Tuning a minibinder against an ACT domain protein

The target is an ACT domain protein from Bacillota. Its binding site consists mostly of β-strands, with adjoining loops and part of a helix, and mixes hydrophobic and charged side chains.

Target sequence: MFIKQISIFLENTRGSLRALTELLGRNGVDLLAVSIADTQSFGILRCVVRGPEVGRAVQLLKEAGHSTRVNDVLCVAVEDRPAGLADVLAILDDNDIFIDYTYSFVRGRDKQALIILKLSDPSRALELFEKSGVGVLSQSEVDAL

The 71-residue starting binder: GSRLFVFVVNFDRAMARYSGLSSDSELFRDAEEQLEKLLEGARNGASPDELFDLTDDASRAFFQFLRELAQ

Modelled complex:
Amino acid sequence: MFIKQISIFLENTRGSLRALTELLGRNGVDLLAVSIADTQSFGILRCVVRGPEVGRAVQLLKEAGHSTRVNDVLCVAVEDRPAGLADVLAILDDNDIFIDYTYSFVRGRDKQALIILKLSDPSRALELFEKSGVGVLSQSEVDAL
Amino acid sequence: GSRLFVFVVNFDRAMARYSGLSSDSELFRDAEEQLEKLLEGARNGASPDELFDLTDDASRAFFQFLRELAQ
């Protein structure tokens, strides 16, 4: 239903993505998707790893001095065509569900793009997506990418 | 085979880019307000937990504005 995302506080975003990817990569943790929201003074890195690796990733990040949070987000499959995302956004708009942020995986599946959504009402959104035939990936499906 | 795409939102540059084109937008003003709350929190030593929440709020307000602009 929901998948796990890690949010990471970065005091300085210059060079931090490289250092973070090196740390996690050396320890066998693959980053499947990454987003950064930053200002001049700090940033928040958001990433998805495989479910079994979340606990290890959080521990590695904490040992490296980073404050972290684990979030529940939705991963939706959209048609890899111009209007694919628009259909998903219309469902959210029609039902007054706000998007905190969105980003995507590089690797899709079966001609579908995989989009991460952090939503104001994720349980309601899930019900609406299921009724509308929008594919929502489970954690095990994301782990298999 | 995994490749990493990084989606970056720099709030300072984004707001500056749209400030002259969107001064009458209520959603743009809401985004400015949320960004100022975030920056003020950072200047006043808000905890990382507080900054996670403030950043999510700013992201939401900015995305709402971008949705208006795309219509």

All structures here are computer models, and the effects on binding are predicted from those models rather than measured. Each trial edits the binder and compares the result with the parent, the best design so far.

1. F63V leaves predicted affinity about the same. In the binder's third helix, Phe63 lies against target Ile99 and Thr102, while the smaller valine reaches only Ile99. The ring appears dispensable, but the starting design remains the parent.

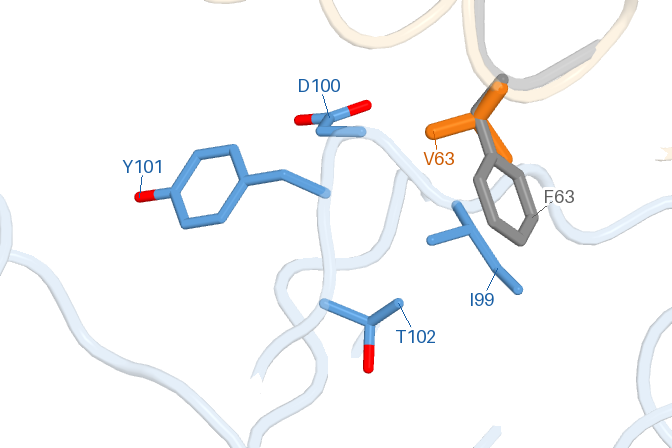
F63V, with the old side chain in gray, the new one in orange, and target residues including Ile99 and Thr102 in blue. These views use one predicted model apiece and draw its polar contacts as dashes; the text counts only contacts that most of the models share.

2. With F7N, the modelled interaction gets stronger. This loop residue keeps its backbone hydrogen bonds to target Val34, Ser35 and Ile36 and its contact with Tyr103, but leaves Ser104. Binder Ser59 also gains contact with target Tyr101. A position held through its backbone may have little use for a bulky ring. F7N is carried forward.

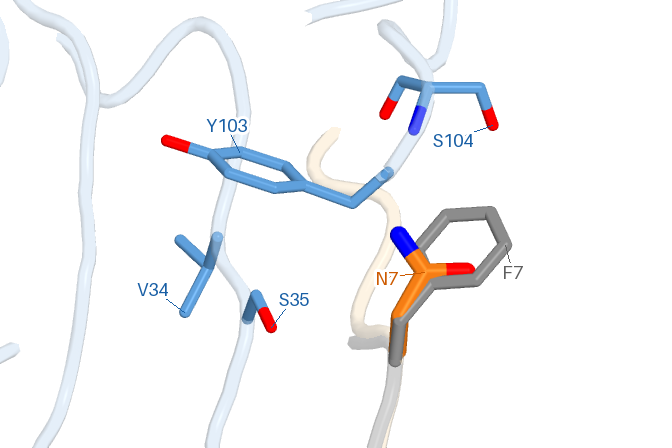
F7N beside target Val34, Ser35, Tyr103 and Ser104.

3. D53E is computed to be unfavorable. Both acids form a salt bridge with target Arg69, and the longer glutamate also rests against it, so the contacts do not explain the decline.

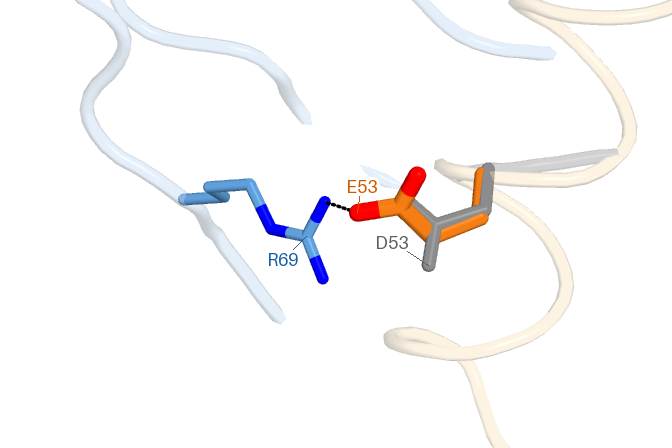
D53E beside target Arg69.

4. After F5L, computed binding is essentially unchanged. Phe5 rests on target Val106, whereas leucine only grazes Ser104, and binder Asn7 stops packing against target Ser35. These contacts seem to contribute little here, and the parent keeps Phe5.

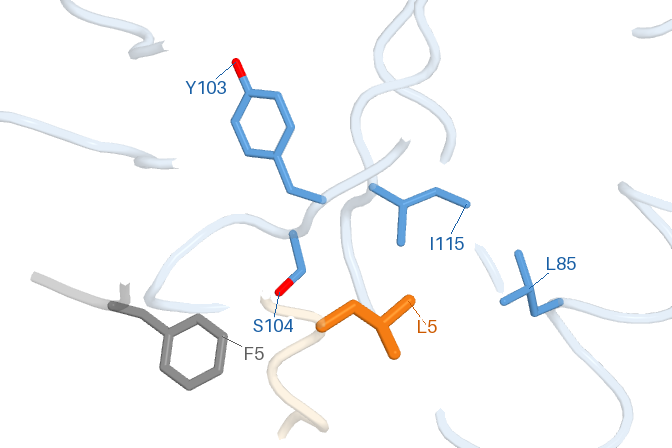
F5L near target Leu85, Tyr103, Ser104 and Ile115, with the old binder superimposed on the new pose.

5. Predicted affinity falls with R3V, N10R and S59N. Arg10 replaces a hydrogen bond to target Asp38 with a salt bridge, Asn59 preserves the contacts with target Arg46 and Tyr101, and Val3 has no lasting partner. The binder's N-terminal loop loses packing and a backbone bond to target Val34, which may outweigh the new charge pair.

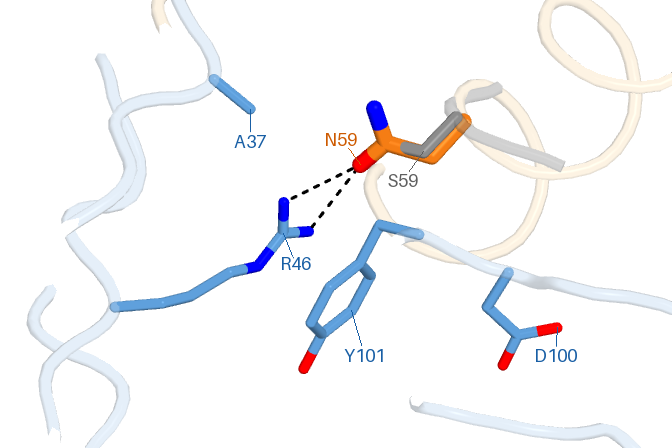
S59N among target Ala37, Arg46, Asp100 and Tyr101.

6. F5W, F11Y and R60Q together weaken the modelled interaction. Both new aromatic residues keep their predecessors' contacts. Gln60 hydrogen-bonds to target Asp100 but, being neutral, cannot keep the salt bridge. That loss is only a candidate cause, since the larger rings could also carry a cost.

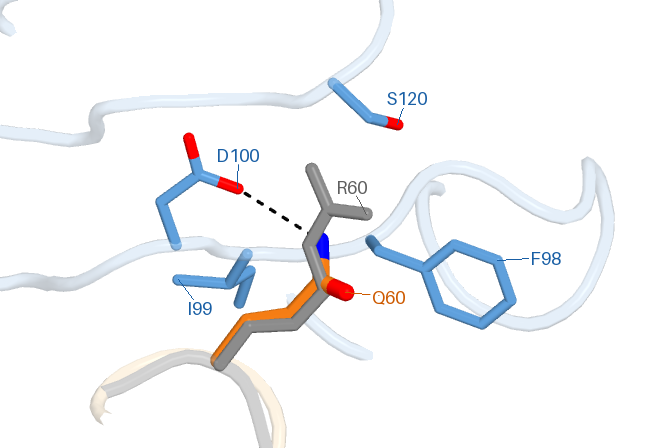
R60Q beside target Phe98, Ile99, Asp100 and Ser120.

7. Computed binding goes down with R3Y, V9A and N10K. Position 3 stays peripheral. Ala9 loses the backbone bonds to target Ile36 and Asp38, and Lys10 loses asparagine's hydrogen bond to Asp38. Valine favors strand geometry more than alanine does, so disturbed strand pairing is plausible, though no edit is isolated.

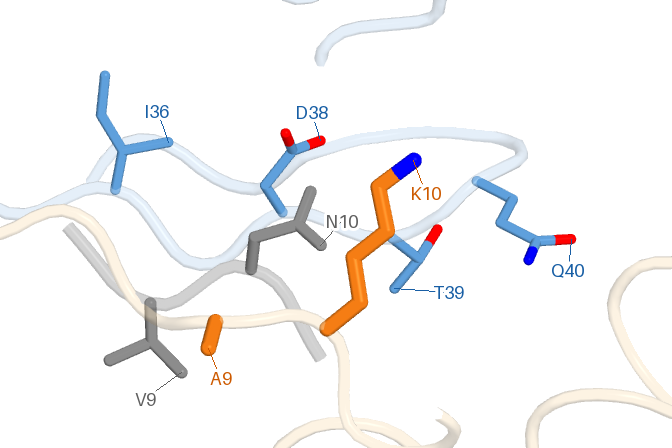
V9A and N10K along target Ile36, Asp38, Thr39 and Gln40.

8. For N10H, L39T and F52K, predicted affinity is far lower. The binder cannot be placed reliably, so its new contacts are unknown. In the parent, Asn10 bonds to target Asp38, Leu39 touches target Thr39, and Phe52 covers a broad target patch including Ile8, Phe9 and Ile44. A charge on that hydrophobic surface is a likely problem, but the other edits may contribute.

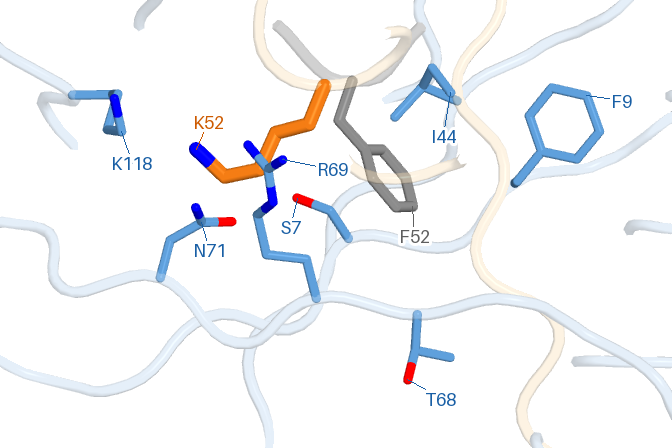
F52K superimposed on the parent's pose, near target Phe9, Ile44 and Arg69.

9. F5W, V6M and N7G make little difference to predicted affinity. Trp5 exchanges target Val106 for Leu85, Tyr103, Ser104 and Ile115, while Met6 gives up packing against target Val34 and Ile36. Gly7 retains backbone bonds to target Ser35 and Ile36. Gains and losses may cancel, and the parent stands.

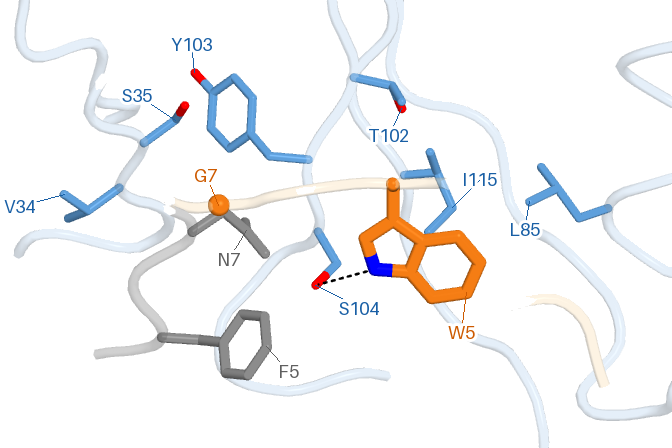
N7G and F5W near target Ser35, Leu85, Tyr103 and Ile115.

10. The modelled interaction gets weaker with L38G. Leu38, in the second helix, leans on target Phe42, which glycine scarcely reaches, and the binder's N-terminal loop also sheds contacts. Glycine probably removes useful hydrophobic cover and may loosen the helix.

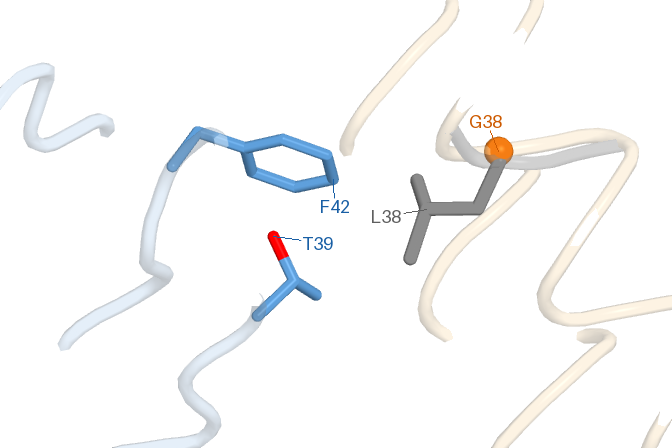
L38G beside target Thr39 and Phe42.

11. With F11P, F52Y and R60W, predicted affinity falls sharply, and no dependable model of the complex emerges. Proline lacks an amide hydrogen and could disrupt Phe11's backbone bond to target Asp38. Tyr52 brings a hydroxyl to a largely hydrophobic patch, and Trp60 cannot form a salt bridge with target Asp100. Any of these might be responsible.

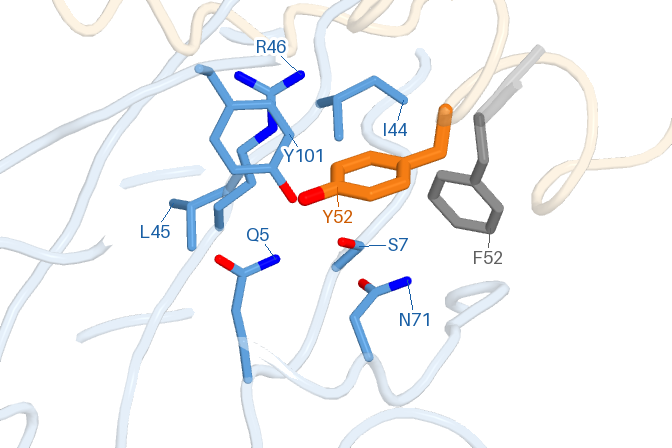
F52Y superimposed on the parent's pose, near target Ser7, Ile44 and Arg46.

12. R67V is computed to be roughly neutral. The salt bridge to target Asp93 disappears, while binder Ser2 gains a hydrogen bond to target Arg107. The bridge may be worth little, or its loss may be offset. Arg67 stays.

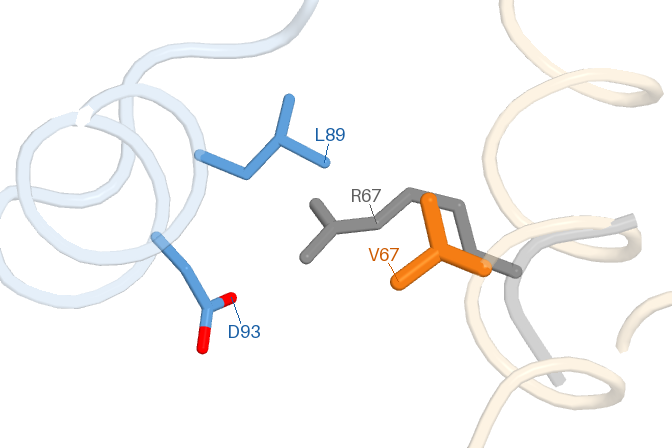
R67V beside target Leu89 and Asp93.

13. Predicted affinity rises with V8H. Valine merely brushes target Ile36, whereas histidine lies against Ile36 and Asp38 and hydrogen-bonds to the latter. Its ring offers both a packing surface and polar nitrogens, which seems to suit this mixed site despite some lost contacts in the binder's loop. His8 joins Asn7 in the parent.

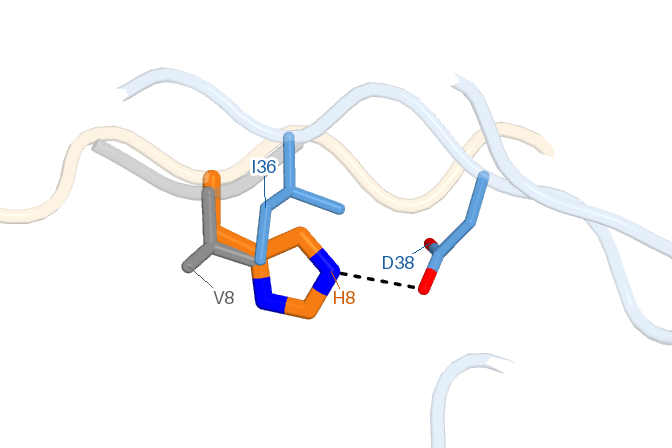
V8H beside target Ile36 and Asp38.

14. F5D, P48A and R60H leave computed binding about level. Asp5 loses target Val106, and Ala48 keeps target Phe9 but not Ser67. His60 retains the backbone bond to target Asp100, with a hydrogen bond replacing the salt bridge. New bonds from binder Asn7 and Gln64 may compensate, but that bridge appears not to be essential. The parent is retained.

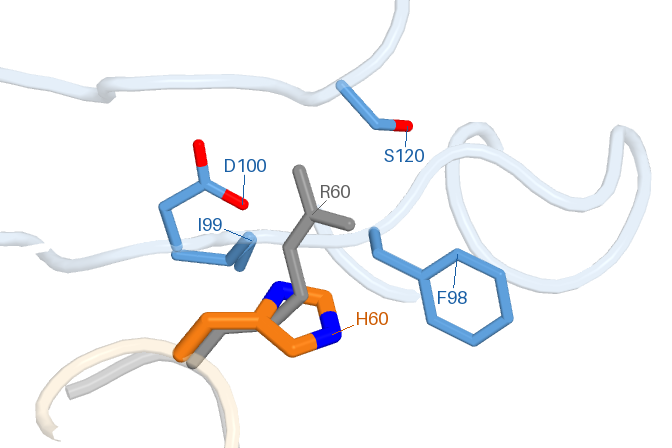
R60H beside target Phe98, Ile99, Asp100 and Ser120.

15. With L39E, the modelled interaction hardly changes. Leucine's contact with target Thr39 goes and glutamate finds no stable partner, suggesting that this packing matters little. The edit is set aside.

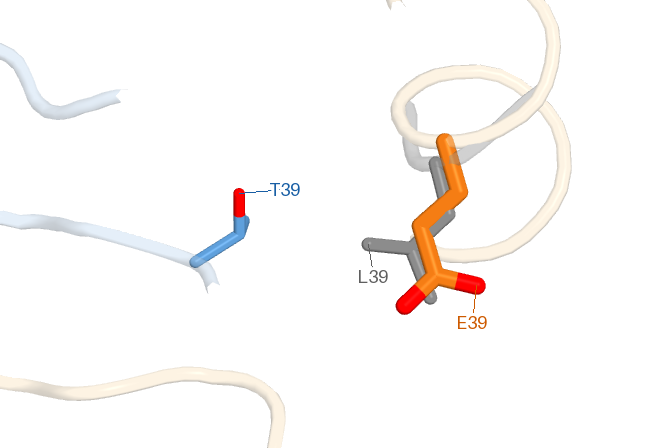
L39E beside target Thr39.

16. L4M, V6Y and L51K are computed to be strongly unfavorable, and the binder's placement becomes uncertain. In the parent, Leu4 touches target Val34 and Val106, Val6 touches target Leu17, and Leu51 sits against target Phe9 and Phe42. Burying lysine beside those rings could be costly, though its effect cannot be separated from the loop edits.

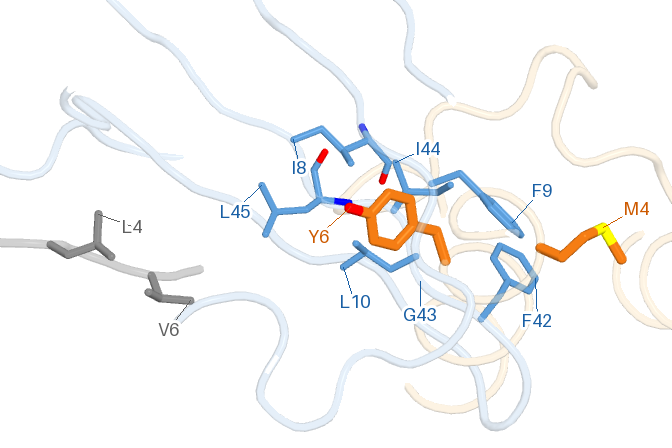
L4M and V6Y superimposed on the parent's pose, with target Phe9, Phe42 and Ile44.

17. Computed binding goes up with F5L, L35Y and F63V. Leu5 leaves target Val106 for Leu85, Thr102 and Ile115, a mostly nonpolar patch suited to leucine. Val63 keeps target Ile99 but not Thr102, and position 35 has no persistent target contact before or after. F5L and F63V are each neutral alone in earlier parents, so the gain may reflect the combination, the changed parent or an indirect effect of Tyr35. All three are carried forward.

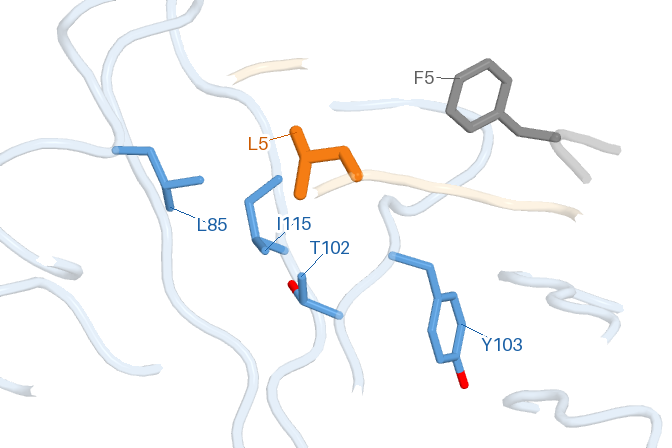
F5L near target Leu85, Thr102, Tyr103 and Ile115, with the old binder superimposed on the new pose.

18. With V6S, N7P and L39E, predicted affinity is higher. Position 6 remains marginal. Pro7 gives up bonds to target Val34 and Ser104 but keeps the backbone bond to Ile36, and may stiffen the loop. Glu39, without a partner in trial 15, now hydrogen-bonds to target Thr39 and Ser41. No single edit can be credited, and all three enter the parent.

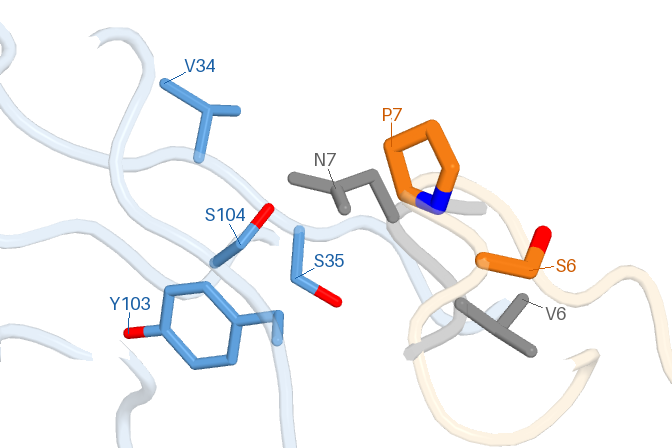
N7P and V6S near target Val34, Ser35, Tyr103 and Ser104.

19. E32R, Q64A and L66F have no appreciable effect on predicted affinity. Positions 32 and 66 form no lasting target contacts in either design. Ala64 loses target Phe98, perhaps balanced by new packing from binder Leu4 and Phe11. The edits are not kept.

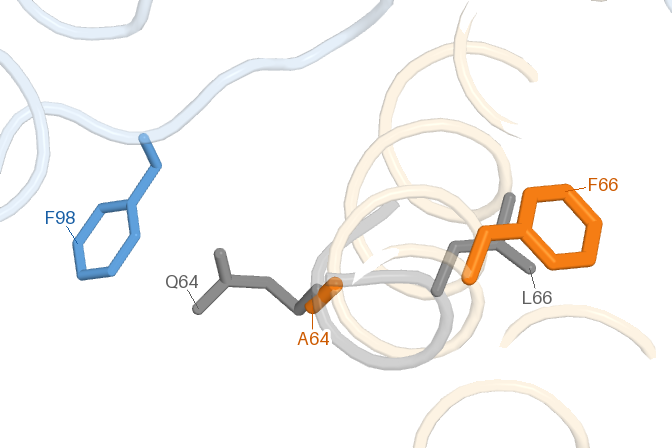
Q64A and L66F with target Phe98.

The best design comes from trial 18, and its predicted affinity is far higher than that of the start. It carries F5L, V6S, F7P, V8H, L35Y, L39E and F63V, and its interface is modelled with confidence.

Final sequence: GSRLLSPHVNFDRAMARYSGLSSDSELFRDAEEQYEKLEEGARNGASPDELFDLTDDASRAFVQFLRELAQ

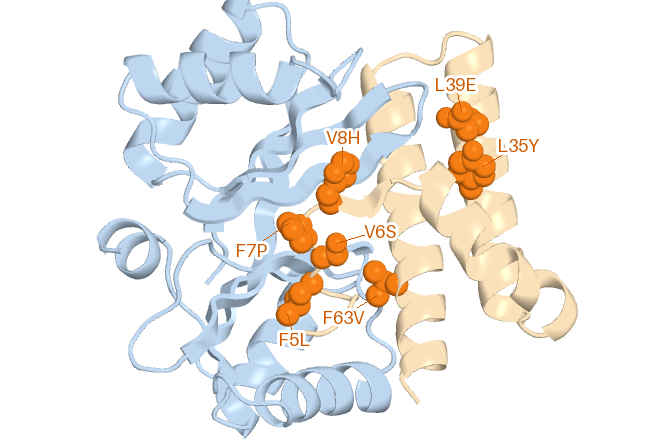
The final complex, with the target in pale blue, the binder in pale orange, and side chains that differ from the start as orange spheres.

For this target, the predictions favor a binder whose residues 7 to 11 pair through their backbone with target Ile36 and Asp38. Histidine at binder position 8 adds packing and a hydrogen bond, Val9 and Asn10 seem worth keeping, and position 7 needs no aromatic ring. The models also favor hydrophobic Leu38, Leu51 and Phe52 over target Phe9, Phe42 and Ile44, flanked by binder acids facing target Arg46 and Arg69, with aspartate preferred to glutamate at position 53. Binder Leu5 and Glu39 are favored only as parts of combinations, while positions 63 and 67 tolerate valine.

The predictions argue against glycine at position 38. Less certainly, because the evidence comes from combined edits, they also argue against lysine at 51 or 52, tyrosine at 52, and edits at 9 to 11 that disturb the backbone pairing.